# Replacements in a helical minibinder against a gamma-glutamylcyclotransferase family protein

## The surface and the starting design

The surface covered by the binder is a patch of strands and the loops beside them. Much of it is polar but uncharged, with threonines and glutamines, and among these lie a few nonpolar places: a tryptophan, a methionine and small alanines. The target is a gamma-glutamylcyclotransferase family protein from Thiomicrorhabdus, and the sequence used may be a single domain of it. The binder is a minibinder of 87 residues, built from helices.

Everything here, structures and outcomes alike, is computed by a structure prediction model; nothing was measured in the laboratory.

Target sequence: MRVKGRITCKSPMNHCFTYGTLMCQEIMQEVCGDSFHSVPGQITGFSRRCIQGEYYPGILASTEDTVEGVLYLDVSSQAWRRLDVFEGEQYQRQWVAVQLENGSTLMAETYVIRTEFIDVLDNKKWSFDDFLKNGKTHFQSQYSGYEAIDTETV

Starting design: MSPLQLFVYVKVSMELNQYFPDMEIQMYLAELLTAESLEEMIEILEEVIELLEEKAEDKSEKEKKRAQKVIEFIEEMIELIEEEIAQ

Predicted complex (target, then binder):
């Protein structure tokens, strides 16, 4: 075992890296039914793209890009179940190394578009600022994931 | 970070997530992002192979085959790095 001292994650802390709509803390709290400490972070080797006809994005592997986002710490088992239902079948969880501003790295899970759905991705890069200005209200009123988590948690 | 370094990281991470997803192995692989030499990259990849072998040791034959597929891919990446060193 090499000892570099850079990564010290010895047990699953269930951190959640978000790069899309869940970067908005209001939306994250709505989905999870709870709030969590968060810090900014980024992941390397992914590209964040628009999904055709939707207000939310997906990521895919890319040797040219980094993706900035919000890392939520110590996300509870209940919150993870709600997140899985909210994200639905288009995504699956993957482990990613999240690089923090202080130079350290934390392991987290994030939602990556499943291979069988990759054709829904657009070539257009997704913008969080644009989402906040133009898409958030539509997303909150229209995205089927909100109805899905209400069904599961009742 | 060099183009080769990033390419190797991304491709091995994808292979792991597809065939043998594991937080600890991905944690060790992430050291590629800060590796300072081609030789260090090989050392990191060799440690990832050792971890794959260790974690697969008491698994089903199906899981052992999945781990072996990732190991073989990592060995291809080591060959790419060795070719770069030789230049």
């Amino acid at each position: 075992m090499r000892v570099k001292g850079r990564i010290t994650c010895k047990s699953p802390m269930n951190h959640c890296f978000t790069y899309g709509t869940l970067m908005c803390q209001e939306i994250m709290q709505e989905v999870c039914g709870d709030s969590f400490h968060s810090v900014p972070g980024q992941i390397t080797g992914f590209s964040r793209r628009c999904i055709q006809g939707e207000y939310y994005p997906g990521i895919l592997a890319s040797t040219e890009d980094t993706v900035e986002g919000v890392l939520y710490l110590d996300v509870s088992s209940q919150a993870w179940r709600r997140l899985d239902v909210f994200e639905g079948e288009q995504y699956q969880r993957q482990w990613v190394a999240v690089q923090l501003e202080n130079g350290s790295t934390l392991m987290a899970e994030t939602y990556v578009i499943r291979t069988e759905f990759i054709d829904v991705l657009d070539n257009k890069k997704w913008s969080f600022d644009d989402f906040l200005k133009n898409g958030k209200t539509h997303f909150q009123s229209q995205y089927s994931g909100y109805e899905a988590i209400d069904t599961e948690t009742v | 970070m060099s183009p080769l370094q990033l390419f190797v990281y991304v491709k091995v991470s994808m292979e792991l997530n597809q065939y043998f997803p594991d937080m600890e192995i991905q944690m060790y692989l992430a050291e590629l992002l800060t590796a300072e030499s081609l030789e260090e990259m090989i050392e990191i990849l060799e440690e990832v192979i050792e971890l794959l072998e260790e974690k697969a040791e008491d698994k089903s034959e199906k899981e052992k085959k999945r781990a072996q597929k990732v190991i073989e891919f990592i060995e291809e990446m080591i060959e790419l790095i060795e070719e770069e060193i030789a230049q």

In the starting model, helices 1 and 2 of the binder make the contacts. From helix 1, L6 and V10 lie against target T63, M14 against A61, and N17 against Q94, to which it also hydrogen-bonds. From helix 2, M23 covers W95 and M107, Q26 sits on W95, M27 on M107, and L33 on T44. Each round below changes the template, meaning the best design so far, and a changed design replaces the template only if it is predicted to be better.

## F7M + N17F + L33Y

The first round makes three replacements. On helix 1, F7 only grazes target T63, while N17 contacts Q94 and hydrogen-bonds to it. On helix 2, L33 rests on T44. F7M keeps a nonpolar side chain, N17F exchanges a small amide for a large aromatic ring, and L33Y adds both a ring and a hydroxyl.

Together they are predicted to be strongly deleterious, and the template stays as it was. The model no longer settles on a dependable placement of the binder, so there are no new contacts to read. One possible reason is that phenylalanine cannot replace the hydrogen bond from N17 to Q94, but the three effects are not separated.

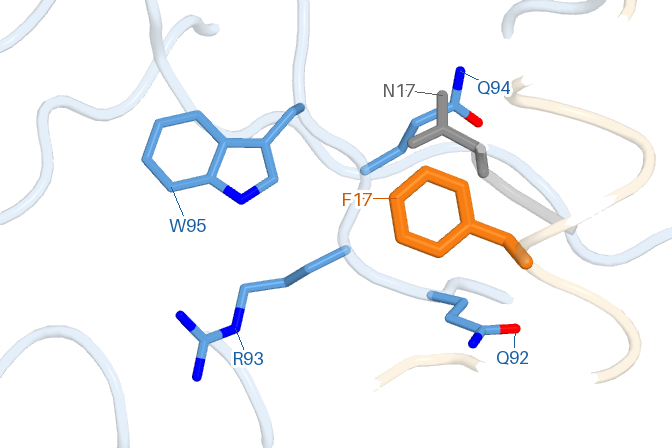
Close-up of N17F, with the old side chain in gray, the new one in orange and target residues Q92, R93, Q94 and W95 in blue. The close-ups each come from a single predicted structure, whose polar contacts are dashed; the text goes by what most predictions agree on, which may be fewer bonds.

## M23P

Here a single residue changes, M23 near the start of helix 2. Its long, nonpolar side chain lies against both W95 and M107 of the target. Proline is also nonpolar, but shorter and more rigid.

Predicted binding is far weaker, and M23 stays in the template. Again no reliable pose emerges. A plausible reading is that the shorter side chain covers less of the W95 and M107 surface.

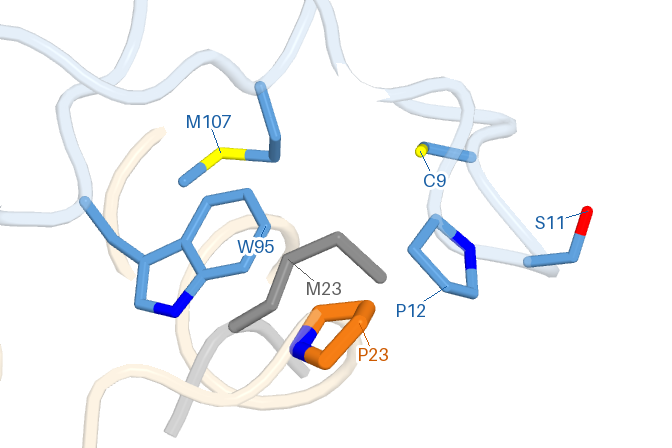
Close-up of M23P, laid onto the earlier design's pose, with target residues C9, S11, P12, W95 and M107.

## M14R + E43D

M14, on helix 1, sits on target A61. E43, on helix 3, has no steady contact with the target. M14R puts a long, positively charged side chain where a nonpolar one was, and E43D merely shortens an acid.

The pair comes out far behind in the prediction and is not carried forward. The binder's position becomes uncertain, so the fate of R14 cannot be described. A charged group beside a small nonpolar alanine is a likely source of trouble, though E43D was not tested apart from it.

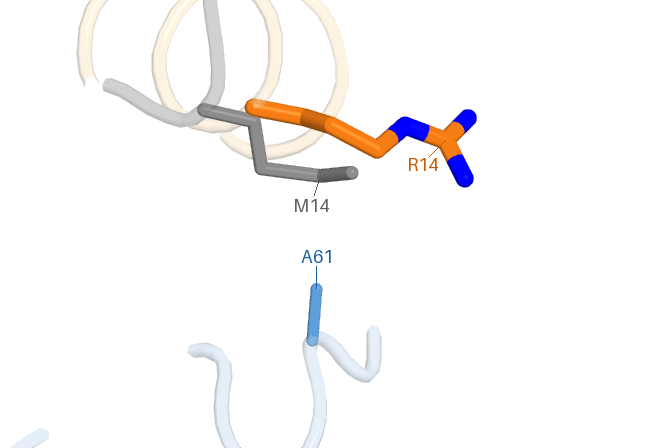
Close-up of M14R, with target residue A61.

## L6I + E40R

L6, on helix 1, lies against target T63, and E40, on helix 3, faces no target residue steadily. L6I keeps the size and nonpolar character of the side chain but changes its branching. E40R reverses a charge away from the interface.

This combination is expected to reduce affinity greatly, and the template is kept. The predicted pose is lost, and the contacts do not say why. Neither the subtle change at 6 nor the charge reversal at 40 can be singled out.

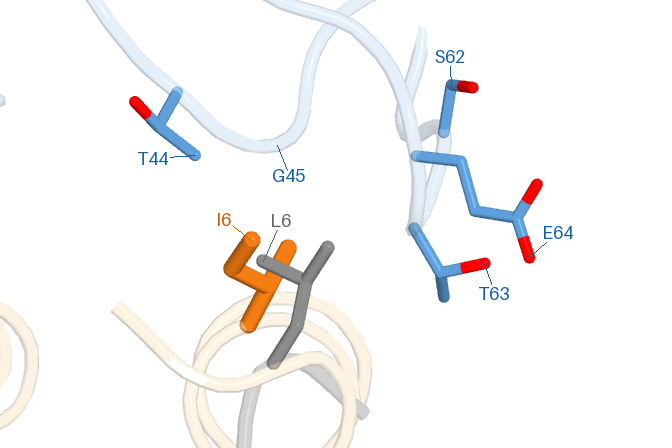
Close-up of L6I, with target residues T44, G45, S62, T63 and E64.

## D22N + E24L + E40D

D22 lies in the loop before helix 2 and makes slight contact with target W95. E24, on helix 2, and E40, on helix 3, have no steady target contact. D22N removes a charge at nearly constant size, E24L turns an acid into a nonpolar side chain, and E40D shortens an acid.

The three together are predicted to weaken binding severely, so none enters the template. No trustworthy arrangement of the complex remains. With so little contact at these positions to begin with, the interface offers no clear explanation.

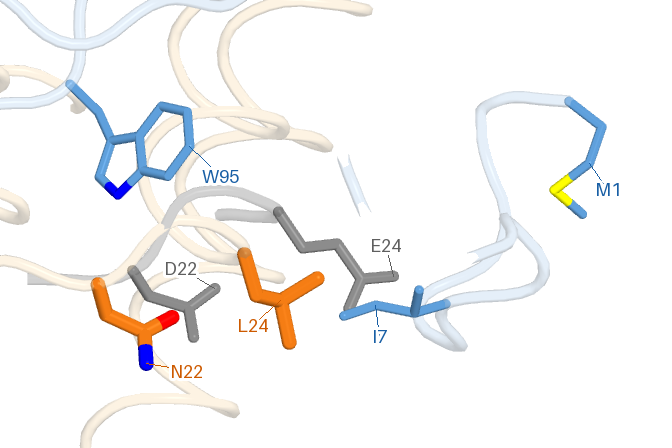
Close-up of E24L and D22N, with target residues M1, I7 and W95.

## M23Q + E24D

This round returns to M23, which still covers W95 and M107, and pairs it with its neighbor E24, which has no steady contact. M23Q keeps much of the length of methionine but ends in a polar amide. E24D keeps the negative charge on a shorter side chain.

The outcome is strongly deleterious in the prediction, and both original residues remain. The pose is once more unreliable. An amide is less suited than a nonpolar group to the surfaces of W95 and M107, which may contribute, although E24D changes at the same time.

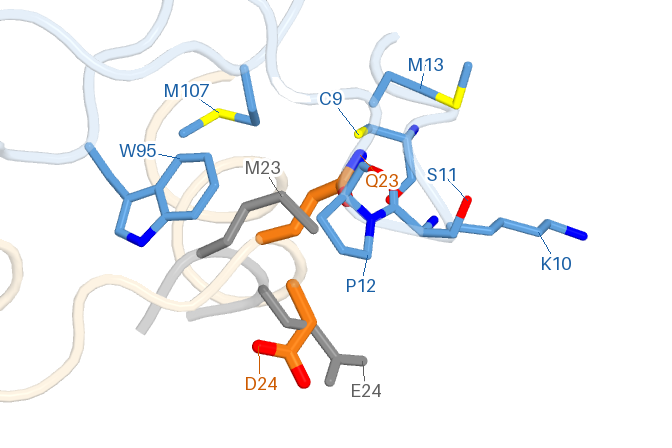
Close-up of M23Q and E24D, laid onto the earlier design's pose, with target residues C9, K10, S11, P12, M13, W95 and M107.

## M14Q + L16I + M23P

Three replacements come together. M14 rests on A61, L16 on helix 1 has no steady target contact, and M23 covers W95 and M107. M14Q brings in an uncharged polar side chain, L16I changes only the branching of a nonpolar one, and M23P is the same replacement that was tried alone.

This time predicted binding is stronger, and all three replacements are carried forward. Q14 stays on A61, and I16 still makes no steady contact. P23 keeps W95, gives up M107 and meets M13 instead, while V10 adds a contact with S62. Since M23P alone is predicted to be harmful, its effect seems to depend on its companions; which of them matters is not resolved.

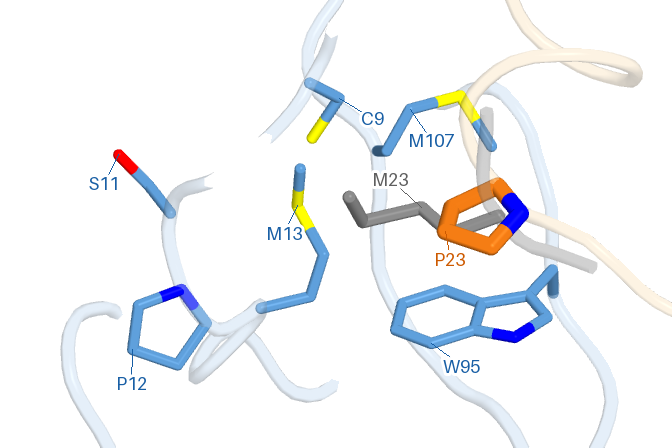
Close-up of M23P, with target residues C9, S11, P12, M13, W95 and M107.

## Y28Q + E31W + L51W

On helix 2, Y28 makes light contact with target K4 and R6, and E31 does the same with R2 and K4. L51, on helix 3, does not steadily touch the target. Y28Q removes an aromatic ring, E31W replaces an acid with a large aromatic side chain, and L51W enlarges a nonpolar one.

The set falls far behind the template in the prediction and is dropped. The model gives no dependable pose for it. One likely factor is the loss of the negative charge of E31 near the positively charged R2 and K4, but three changes are entangled here.

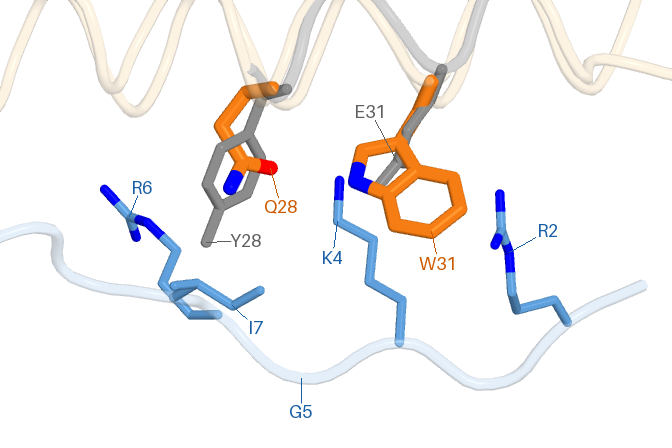
Close-up of Y28Q and E31W, laid onto the earlier design's pose, with target residues R2, K4, G5, R6 and I7.

## E47Q

E47 is on helix 3 and has no steady contact with the target. Glutamine is almost the same size but uncharged.

The replacement is predicted to be neutral, and the template keeps E47. Q47 makes no steady contact either, which fits a position where the charge has little to act on.

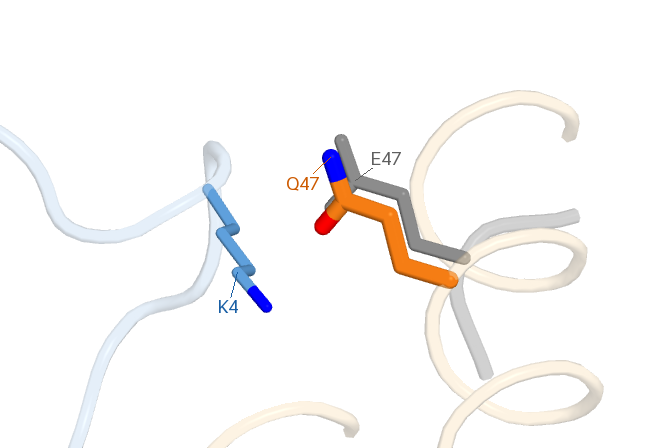
Close-up of E47Q, with target residue K4.

## Y9T + Q26L

Y9, on helix 1, lightly touches target T44 and A97. Q26, on helix 2, lies against M107 in the current template. Y9T cuts a large aromatic side chain down to a small polar one, and Q26L makes position 26 nonpolar.

Together they are expected to reduce affinity sharply, and the template is unchanged. The binder no longer has a well-defined place on the target. Threonine is much too small to fill the space of tyrosine, which may be the cause, but the round cannot clear Q26L of blame.

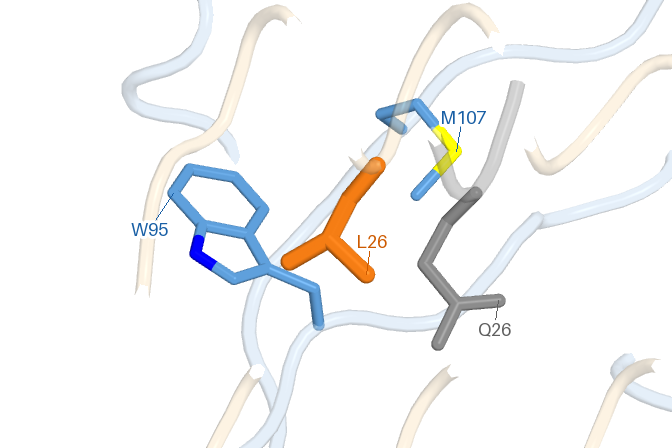
Close-up of Q26L, with target residues W95 and M107.

## Y28A + E31L

The same two helix 2 positions change again: Y28, lightly touching K4 and R6, and E31, lightly touching R2 and K4. Both new side chains are nonpolar, and Y28A is also a large cut in size.

Predicted binding is much weaker, and Y28 and E31 stay. No firm pose survives. As with E31W, the acid near R2 and K4 is gone, so a loss of charge attraction is again a reasonable inference, though not an isolated one.

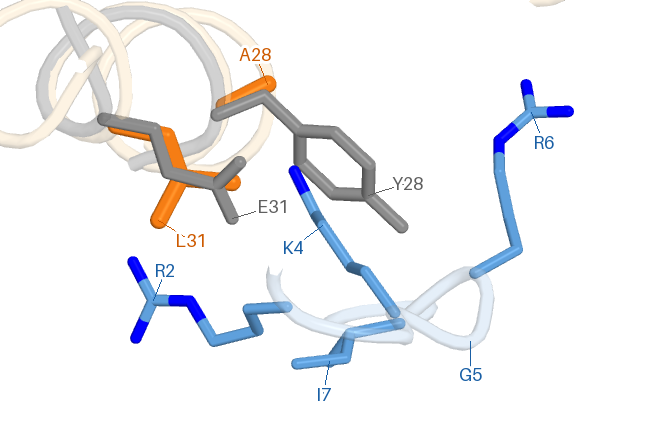
Close-up of Y28A and E31L, laid onto the earlier design's pose, with target residues R2, K4, G5, R6 and I7.

## L6R + Y28R

L6 on helix 1 sits against T63, and Y28 on helix 2 has its light contact with K4 and R6. Both become arginine, long and positively charged.

The pair comes out ahead in the prediction, and both replacements join the template. R6 keeps T63 and adds a hydrogen bond to the backbone of D65. R28 has no steady target contact. Elsewhere M27 gains T105, and V10 loses S62. A positive side chain probably suits the stretch holding E64 and D65, but the share of Y28R in the gain is unknown.

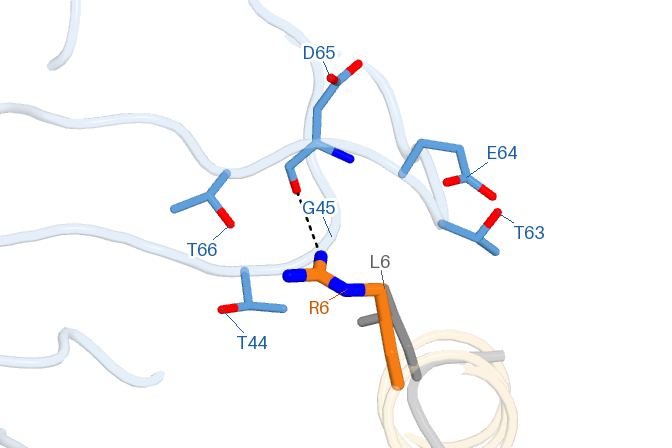
Close-up of L6R, with target residues T44, G45, T63, E64, D65 and T66.

## Q26M

Q26 on helix 2 lies against target M107. Methionine is similar in length but nonpolar.

This single replacement is predicted to be beneficial, and M26 enters the template. It now covers W95 as well as M107, while the hydrogen bond from N17 to Q94 disappears. The likely reason is that a nonpolar side chain matches these two nonpolar neighbors better than an amide does.

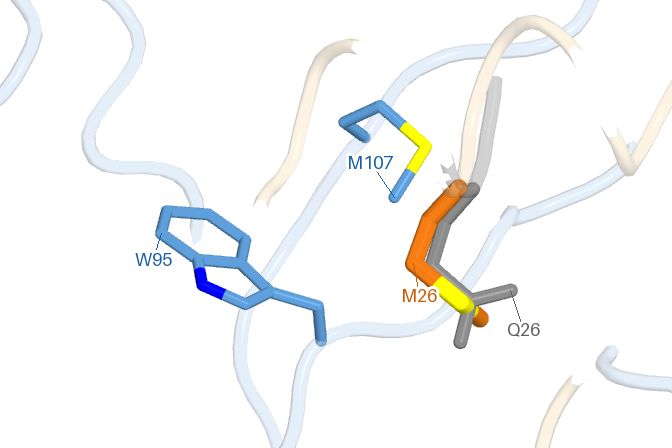
Close-up of Q26M, with target residues W95 and M107.

## V10E

V10, on helix 1, rests on target G45 and T63. Glutamate is longer and negatively charged.

The replacement is predicted to be strongly deleterious, and V10 is retained. Yet new hydrogen bonds appear: E10 bonds to T44 and to the backbone of G45, and R6 to T44 and to the backbone of E64. Against these, E10 keeps G45 but not T63, M27 loses T105 and L33 loses T44. Placing a negative charge near E64 may be part of the cost, which the added hydrogen bonds do not appear to repay.

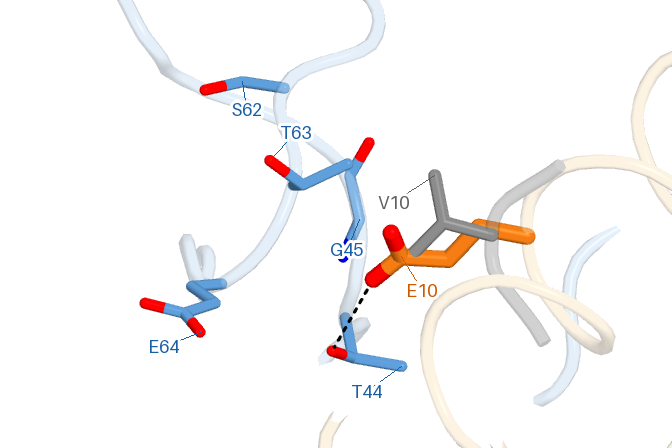
Close-up of V10E, with target residues T44, G45, S62, T63 and E64.

## K65R

K65 is on helix 4, with no steady target contact. Arginine keeps the positive charge.

The change makes no real difference in the prediction, and K65 stays. R65 is equally free of steady contacts, as expected for a like-for-like exchange away from the target.

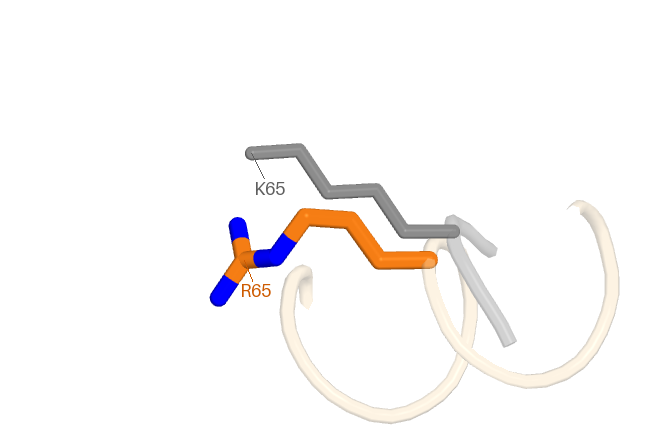
Close-up of K65R, with no target residue close enough to be drawn.

## The final design

The best design overall is the template reached with Q26M. It carries L6R, M14Q, L16I, M23P, Q26M and Y28R, and its predicted binding is far stronger than that of the starting design.

Final design: MSPLQRFVYVKVSQEINQYFPDPEIMMRLAELLTAESLEEMIEILEEVIELLEEKAEDKSEKEKKRAQKVIEFIEEMIELIEEEIAQ

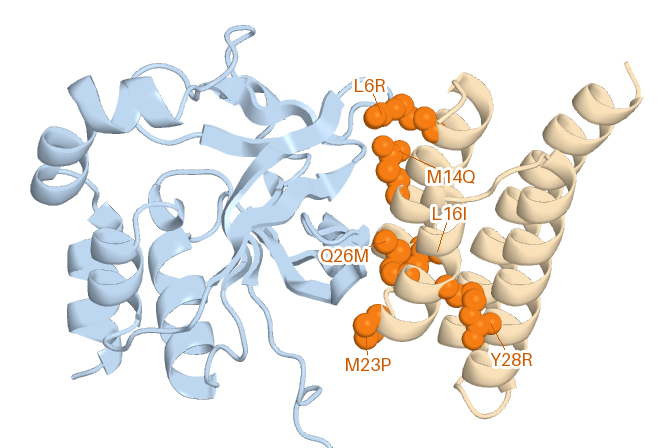
The whole final complex, with the target in pale blue, the binder in pale orange and the side chains that differ from the start as orange spheres.

## What this target wants from a binder

The predictions favor a binder that lays two helices across the patch, with a different chemistry at each end. Near T44, D65 and T66, position 6 favors a long, positively charged side chain: in the final model R6 rests on T44 and hydrogen-bonds to T66 and the backbone of D65. Its benefit was seen only together with Y28R. Beside it, position 10 favors a small nonpolar residue against G45 and T63, and the lone test of an acid there is the clearest warning in the series.

Around W95 and M107 the predictions favor nonpolar side chains. Methionine at 26 has the firmest support, because it was tested alone. M27 lies on T105 and M107 and was never varied. Position 23 is less simple: proline fails alone but is accepted alongside M14Q and L16I, and glutamine fails in company with E24D.

Between these ends, an uncharged side chain at 14 suits A61, where glutamine is tolerated and arginine appears in a failing pair. N17, beside Q94 and bonded to the backbone of W95, is best left as a small polar residue, and L33, on T44 and Q99, as a nonpolar one, though their replacements were tested only together. Y9, on T44, is also worth keeping, with the same reservation.

The main things to avoid are a negative charge at position 10 and, more tentatively, the loss of the acid at 31 near R2 and K4. Positions 47 and 65, away from the interface, tolerate mild changes, but that freedom should not be assumed for every residue without a contact.